Fitting a nanobody to a bacterial histidine kinase/HSP90-like ATPase domain

A helical surface crowded with charged side chains poses a chemical problem: a binder must cover the nonpolar patches between the charges while compensating any polar group that it takes away from water. The target here, a bacterial histidine kinase/HSP90-like ATPase domain-containing protein, presents such a surface, and the binder is a nanobody. All structures and binding effects described here are computed predictions, and none comes from an experiment.

Target sequence: MINLYNYKNDLDSDGIILSLSGPMSHEMVESIGRAIRFKIGEDGDKSIALKVFSIFVEQVENVINYSVERIPPESSMSFGIIVIGKKDGSFFISGGNKIETIKQEKLEYYLNKLALMDKDELKIYYKERRRADREGDSKGAGIGFIEMARKSSQPLEFSFQKIDDKHSFFTIKITI

Starting nanobody sequence: EVQLVESGGGLVQAGGSLRLSCVASGIDVSGSLMAWYRQPPGNERDWVATIFRQFTLYADSVKGRFTVSRDNAKNTLYLQMNSLEPEDTATYYCWDLEYSIWGQGTLVTVSS

The two are predicted to dock like this:
């Protein structure tokens, strides 16, 4: 049996407001969006709650698009974890999911590139990728990561943890 | 350079409908989180509705009566307001998350 008291204390000490583990789908987004606004709107600035919501959307899309853990064929749900919290006056939104190890190198290279870009470089890069995407190149991967990098007050924080020969656990954290 | 211009406000009887428009310049409404707020006379601005990607959120007071939408070809955000009540009387503002820019507002008056 899980010790819920210890679990609650760990969540509280890390400043966690919301933790979602399990299947992710677009159908949950609006309901959770209302919960985000309620929890964060009580703490003040309504615009910050909408910023948190926008990053939550990107984290859900990440899990849906990259997770190798999937629910049976009649559902397009993907398994992952998303955590929203506040610590030291800043909000953070973290997401994680299992990926194939073969995809790690390219993803890691791309995220390192984004983490080194400044605000102006990210803005230009975002416009370029948006334009390419509109012109019918739907293979323009990673626009969501650019959006998260643009919105973050910190360089992107991400990690890969090896699970086995074929799989790694990918995590990305956005602070605002 | 980035500009939001609201229109479509006016006087309407309770139970009526209005459609507000917000024309954007210098920003792409299809890629940004956009919102409607309203400021009742003598009160603070209240959030009304949000649209981001395919997702919409509504304040409890307007859910089921108001619909936010956009036309990407016209770079325009809309708020369809049905079953209007006197409590909906306010100046309505369009807002953009990326630049945190407000429009000038459009006044809606709902008479009983």
């Amino acid at each position: 049996m899980i010790n819920l008291y210890n679990y609650k204390n760990d969540l509280d000490s890390d400043g966690i407001i919301l933790s979602l583990s399990g299947p992710m789908s677009h159908e949950m987004v609006e309901s959770i969006g209302r919960a985000i606004r309620f929890k964060i709107g009580e703490d003040g600035d309504k615009s910050i709650a909408l910023k948190v919501f926008s990053i939550f959307v990107e984290q859900v899309e990440n899990v849906i698009n990259y997770s190798v853990e999937r629910i049976p064929p009649e559902s397009s749900m993907s398994f992952g974890i998303i955590v929203i919290g506040k610590k030291d006056g800043s909000f953070f939104i973290s997401g994680g999911n299992k990926i194939e190890t073969i995809k790690q190198e390219k993803l890691e290279y791309y995220l390192n590139k984004l983490a080194l870009m400044d605000k102006d470089e990210l803005k230009i890069y975002y416009k370029e990728r948006r334009r390419a995407d509109r012109e019918g190149d739907s293979k323009g991967a990673g626009i969501g990561f650019i959006e998260m990098a643009r919105k973050s007050s910190q360089p992107l924080e991400f990690s890969f943890q090896k699970i086995d020969d074929k799989h790694s656990f990918f995590t990305i954290k956005i602070t605002i | 350079e980035v500009q939001l211009v609201e229109s479509g406000g006016g006087l309407v009887q309770a139970g009526g409908s209005l459609r507000l428009s917000c024309v954007a310049s210098g920003i792409d409404v299809s890629g940004s989180l956009m919102a409607w707020y309203r400021q009742p006379p003598g009160n603070e601005r209240d959030w009304v509705a949000t649209i981001f990607r395919q997702f919409t959120l509504y304040a409890d007071s307007v859910k089921g009566r108001f619909t936010v939408s956009r036309d990407n070809a016209k770079n325009t955000l809309y708020l369809q307001m049905n079953s209007l009540e006197p409590e909906d009387t306010a100046t309505y503002y369009c807002w953009d998350l990326e630049y945190s820019i407000w429009g000038q507002g459009t006044l809606v008056t709902v008479s009983s």

Residues are numbered sequentially along each chain, without an antibody numbering scheme. Each trial makes one substitution in the best design so far, within the nanobody's binding loops, CDR1, CDR2 and CDR3.

1. F52Y, in CDR2, is predicted to improve binding. The binder's Phe52 rests against target Ser54 and Val57, and tyrosine keeps that packing while adding a hydrogen bond to target Glu58. The gain probably comes from placing a hydroxyl on a ring that already fits. Tyr52 is carried forward.

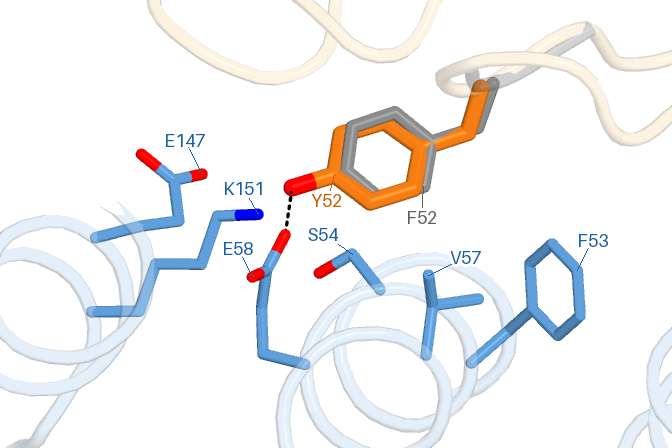
F52Y, with the old side chain in gray, the new one in orange and target residues, including Ser54, Val57 and Glu58, in blue. The close-ups each come from a single predicted structure, whose polar contacts are dashed; the text goes by what most predictions agree on, which may be fewer bonds.

2. With Y52H, computed binding goes down sharply. Histidine still touches target Ser54 and Val57 and still hydrogen-bonds to Glu58, so the contacts do not explain the loss. Its smaller, more polar ring may fill the space less well.

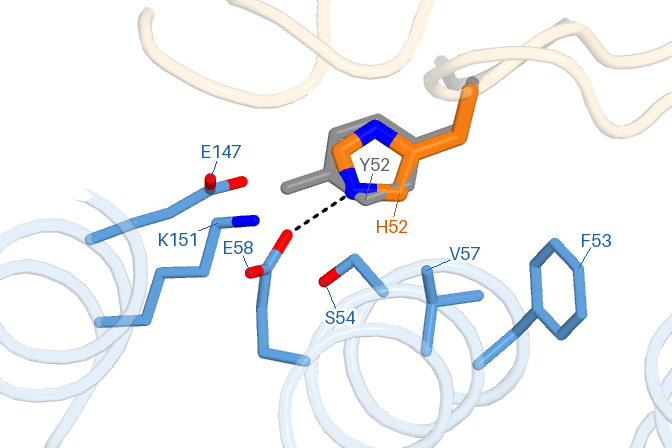
Y52H beside target Ser54, Val57 and Glu58.

3. L97I, in CDR3, leaves computed binding about the same. Leucine lies against target Lys51, and isoleucine also reaches target Leu50, but the binder's Trp95 loses its own contact with Leu50. One nonpolar contact seems to replace another, and Leu97 stays.

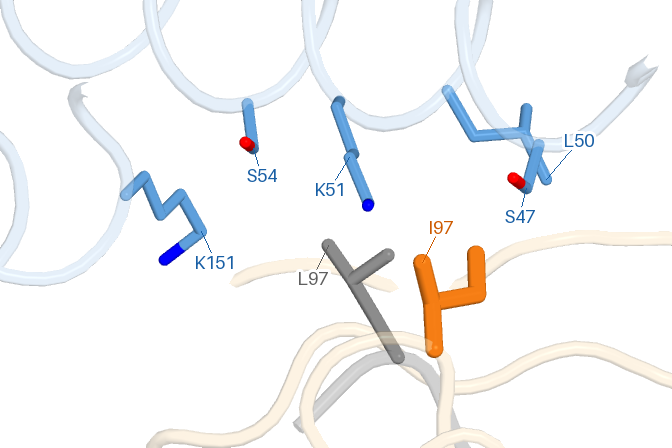
L97I near target Leu50 and Lys51.

4. For F55L, in CDR2, the predicted effect is strongly negative. The phenylalanine ring sits among target His26, Val29, Glu30 and Val57. The leucine variant cannot be placed reliably on the target, so its contacts are unknown, but a smaller, branched side chain plausibly fails to span this patch.

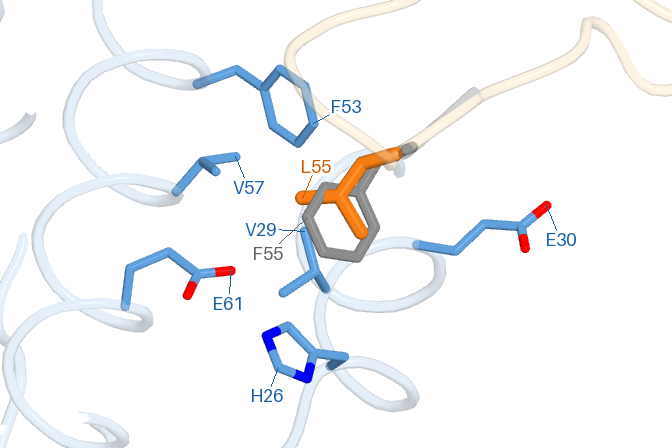
F55L among target His26, Val29, Glu30 and Val57.

5. R53H, also in CDR2, is predicted to impair binding. The binder's Arg53 forms a salt bridge with target Glu58, although it lies near the like charge of target Arg130. Histidine, shorter and mostly neutral, avoids that repulsion but offers Glu58 only a hydrogen bond. The salt bridge appears to be worth more than the repulsion costs.

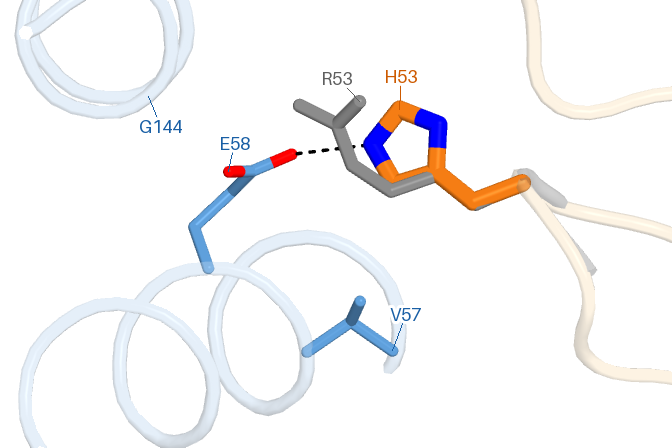
R53H next to target Val57 and Glu58.

6. After D28I, in CDR1, computed binding goes down. In the best design so far, Asp28 pairs with target Arg130 and Arg134, whereas isoleucine finds no lasting contact. A hydrocarbon side chain cannot balance these positive charges, which likely accounts for the loss.

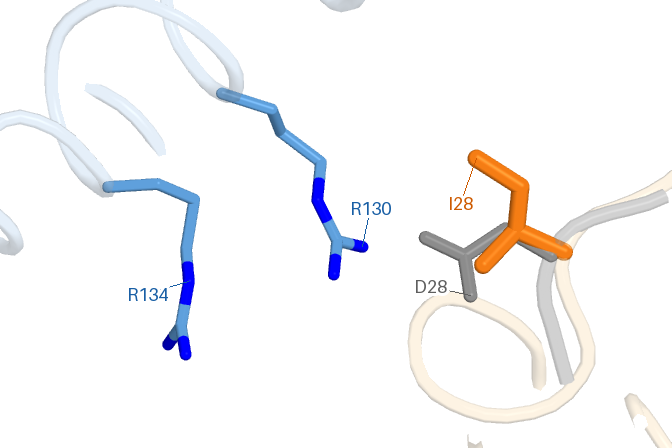
D28I with target Arg130 and Arg134.

7. The predicted effect of R53Y is negative. Arginine's salt bridge to target Glu58 disappears, and tyrosine only grazes Val57 and Glu58. Together with the histidine result, this suggests that the position benefits from a long, positively charged side chain.

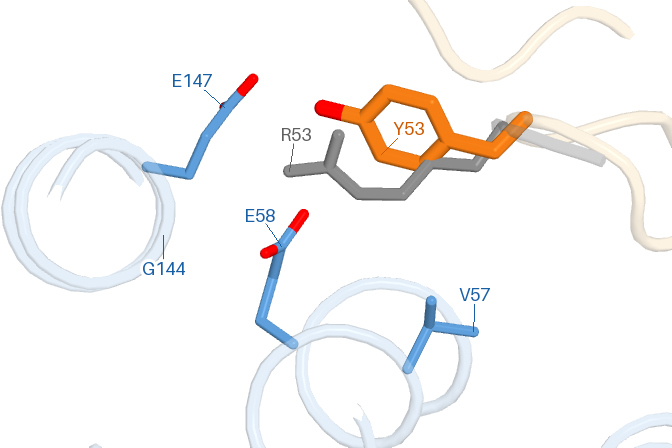
R53Y near target Val57, Glu58 and Glu147.

8. Y52R is predicted to impair binding severely. Tyrosine covers target Ser54 and Val57 and bonds to Glu58, while the arginine variant yields no trustworthy bound arrangement. Arginine could in principle pair with Glu58, but a nearby opposite charge apparently cannot make up for losing the ring.

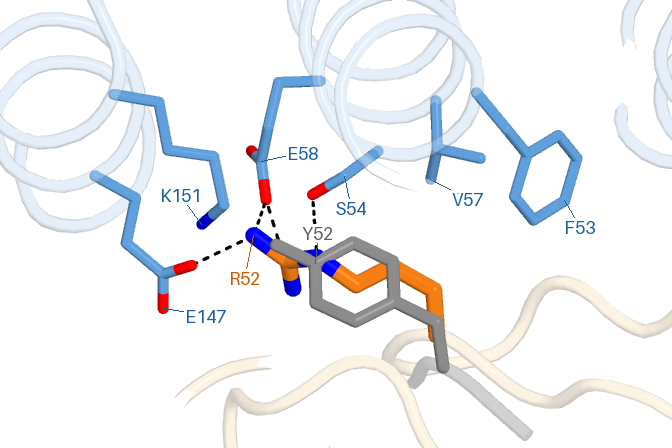
Y52R with target Ser54, Val57, Glu58 and Lys151.

9. With Y52Q, computed binding goes down steeply. Glutamine retains tyrosine's contacts with target Ser54, Val57 and Glu58, and adds hydrogen bonds to the side chain and backbone of Ser54. The contacts alone therefore do not explain the result. A flexible amide may pay more to shed water and hold still than those bonds return.

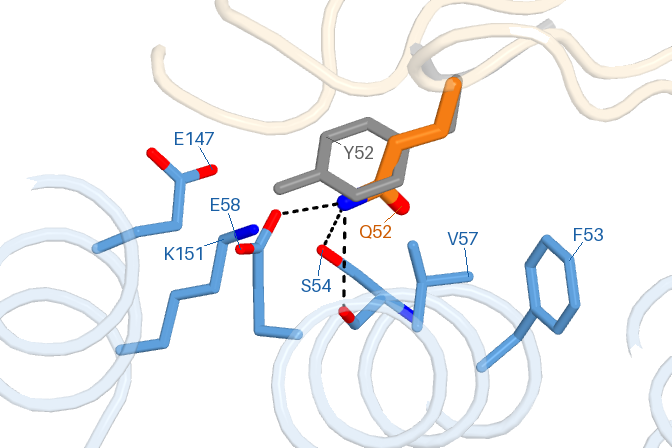
Y52Q alongside target Ser54, Val57 and Glu58.

10. F55W has a strongly negative predicted effect. Phenylalanine fits against target His26, Val29, Glu30 and Val57, but with tryptophan the position of the nanobody becomes uncertain. The double ring may be too bulky. Since leucine also fares badly, shape seems to matter here beyond hydrophobicity.

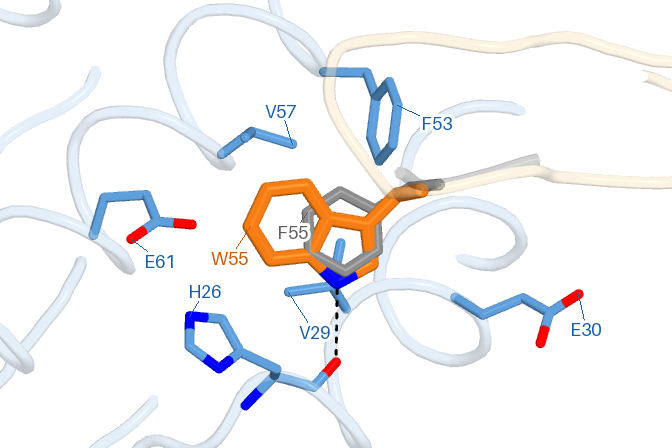
F55W amid target His26, Val29, Glu30 and Val57.

11. For F55Y, the predicted effect is roughly neutral. Tyrosine preserves phenylalanine's packing and adds hydrogen bonds to target His26 and Glu61. The shared six-membered ring probably supplies the fit, while the new bonds may only repay the cost of taking the hydroxyl out of water. Phe55 stays.

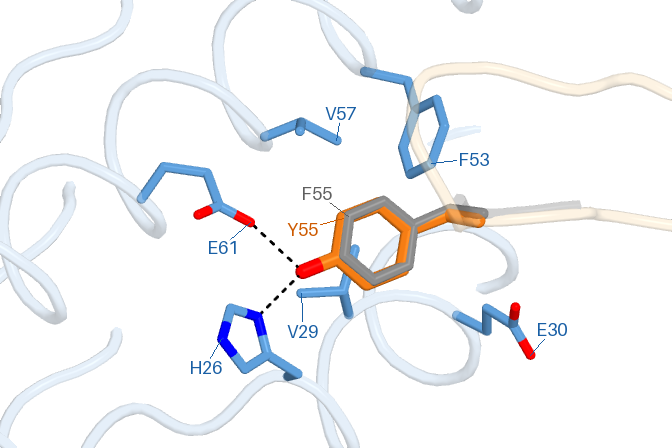
F55Y with target His26, Val29, Val57 and Glu61.

12. L57K, in CDR2, is predicted to impair binding greatly. The binder's Leu57 nestles against target Glu30, Gly33 and Phe53, and no dependable complex emerges with lysine. Despite the nearby glutamate, a charge is probably unwelcome against the nonpolar surface of a glycine and a phenylalanine.

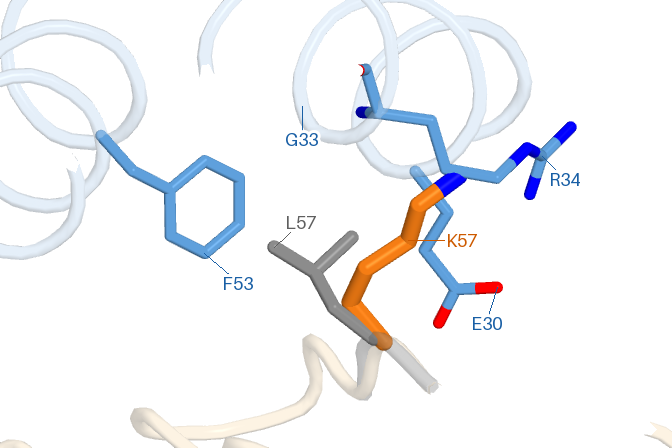
L57K, laid onto the earlier design's pose, near target Glu30, Gly33, Arg34 and Phe53.

13. With L57T, computed binding goes down by a wide margin. This variant's placement is also too uncertain to describe its contacts. Threonine is uncharged, so charge cannot be the whole problem at this position. Leucine's nonpolar reach toward target Gly33 and Phe53 is likely what both replacements lack.

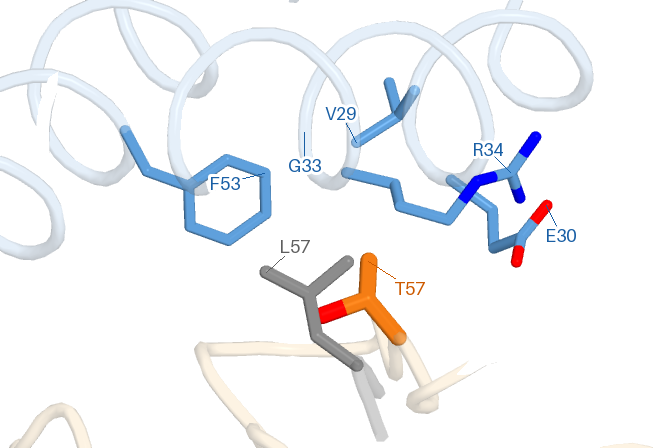
L57T beside target Glu30, Gly33 and Phe53.

14. The predicted effect of E98Y, in CDR3, is strongly negative. The binder's Glu98 makes a salt bridge with target Arg150. Tyrosine leans on the same arginine and hydrogen-bonds to it, but these neutral contacts appear to be a poor exchange for charge pairing.

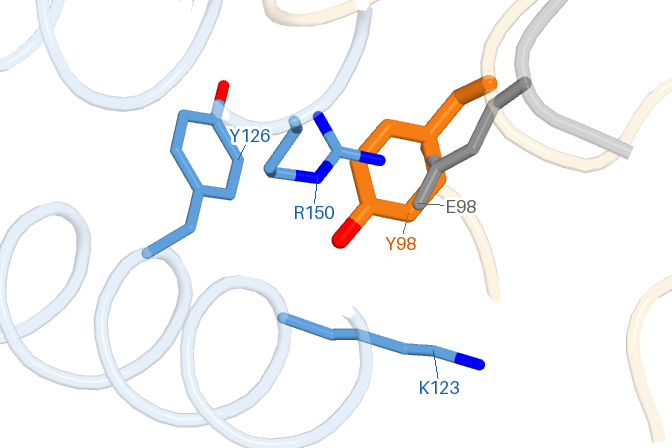
E98Y near target Lys123, Tyr126 and Arg150.

15. L33I, in CDR1, is predicted to impair binding severely. Leucine touches target Leu50, whereas the isoleucine variant has no reliably modelled position, leaving the cause unclear. Branching closer to the backbone may disturb the loop or its packing. The same exchange is tolerated at binder position 97, so whether a substitution is conservative depends on its surroundings.

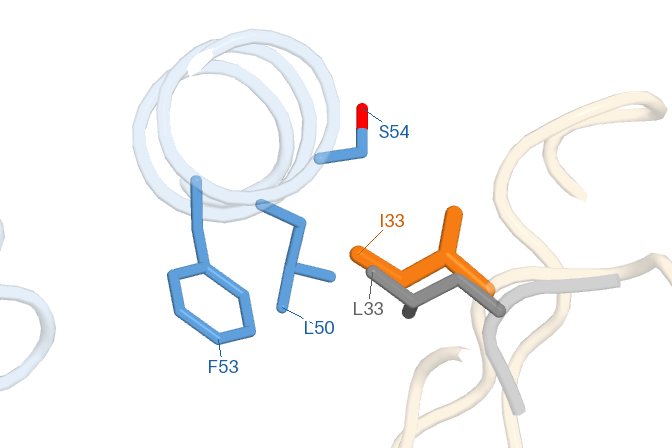
L33I next to target Leu50, Phe53 and Ser54.

16. With G31E, in CDR1, computed binding goes up. Glycine only brushes target Tyr126 and Arg130, while glutamate lies along Arg130 and forms salt bridges with it and Arg134. The binder's Ser30 loses its hydrogen bond to Arg130, but the added charge pairing seems to outweigh that. Glu31 is carried forward alongside Tyr52.

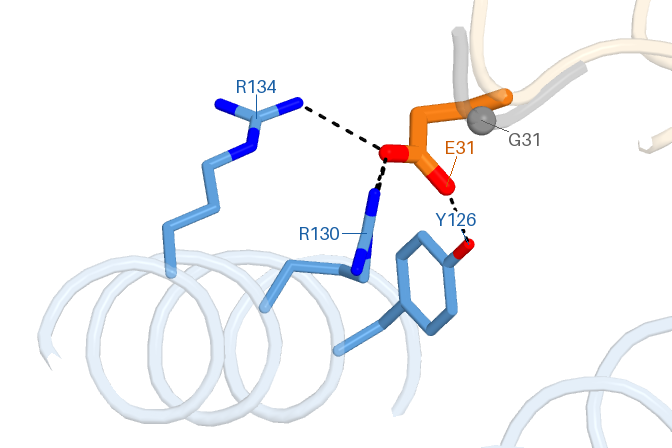
G31E with target Tyr126, Arg130 and Arg134.

17. E98D leaves computed binding essentially unchanged. The shorter aspartate keeps the salt bridge to target Arg150, though it sits near the like charge of target Glu147. Elsewhere, binder Thr56 gains a hydrogen bond to target Glu30, and binder Glu31 loses its salt bridge to target Arg134. Set beside E98Y, this suggests that charge matters more than length at position 98. Glu98 stays.

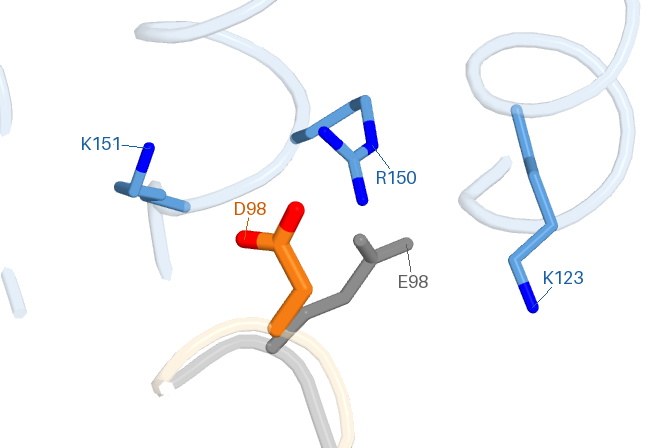
E98D near target Lys123, Arg150 and Lys151.

The best design overall carries F52Y and G31E, and its predicted binding is far better than that of the starting nanobody. Its interface is modelled with confidence and includes hydrogen bonds from Tyr52 to target Glu58 and Lys151.

Final nanobody sequence: EVQLVESGGGLVQAGGSLRLSCVASGIDVSESLMAWYRQPPGNERDWVATIYRQFTLYADSVKGRFTVSRDNAKNTLYLQMNSLEPEDTATYYCWDLEYSIWGQGTLVTVSS

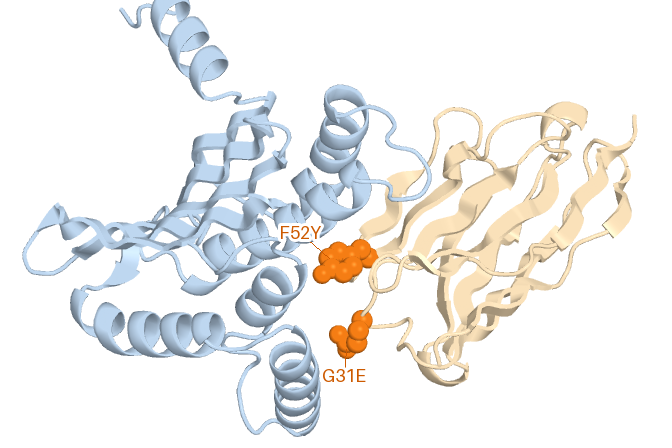
The whole final complex, with the target in pale blue, the binder in pale orange and the side chains changed by F52Y and G31E as orange spheres.

Against this target, the predictions favor closely fitted rings and nonpolar side chains. Binder position 52 does best with tyrosine, which combines packing on target Ser54 and Val57 with a bond to Glu58. Position 55 suits phenylalanine or tyrosine against target His26, Val29, Glu30 and Val57. Leucine is preferred at position 57, over target Gly33 and Phe53, and at position 33, against target Leu50. Position 97 accepts leucine or isoleucine.

Around this packing, the predictions favor complementary charges: acidic residues at binder positions 28 and 31 facing target Arg130 and Arg134, arginine at 53 facing target Glu58, and either acid at 98 facing target Arg150. They argue against trading these salt bridges for neutral contacts, giving up the six-membered rings at 52 and 55, putting a polar side chain at 57 or shifting the branch point at 33. Extra hydrogen bonds alone are a poor guide to computed binding, and both predicted gains add a polar or charged partner while keeping the existing packing.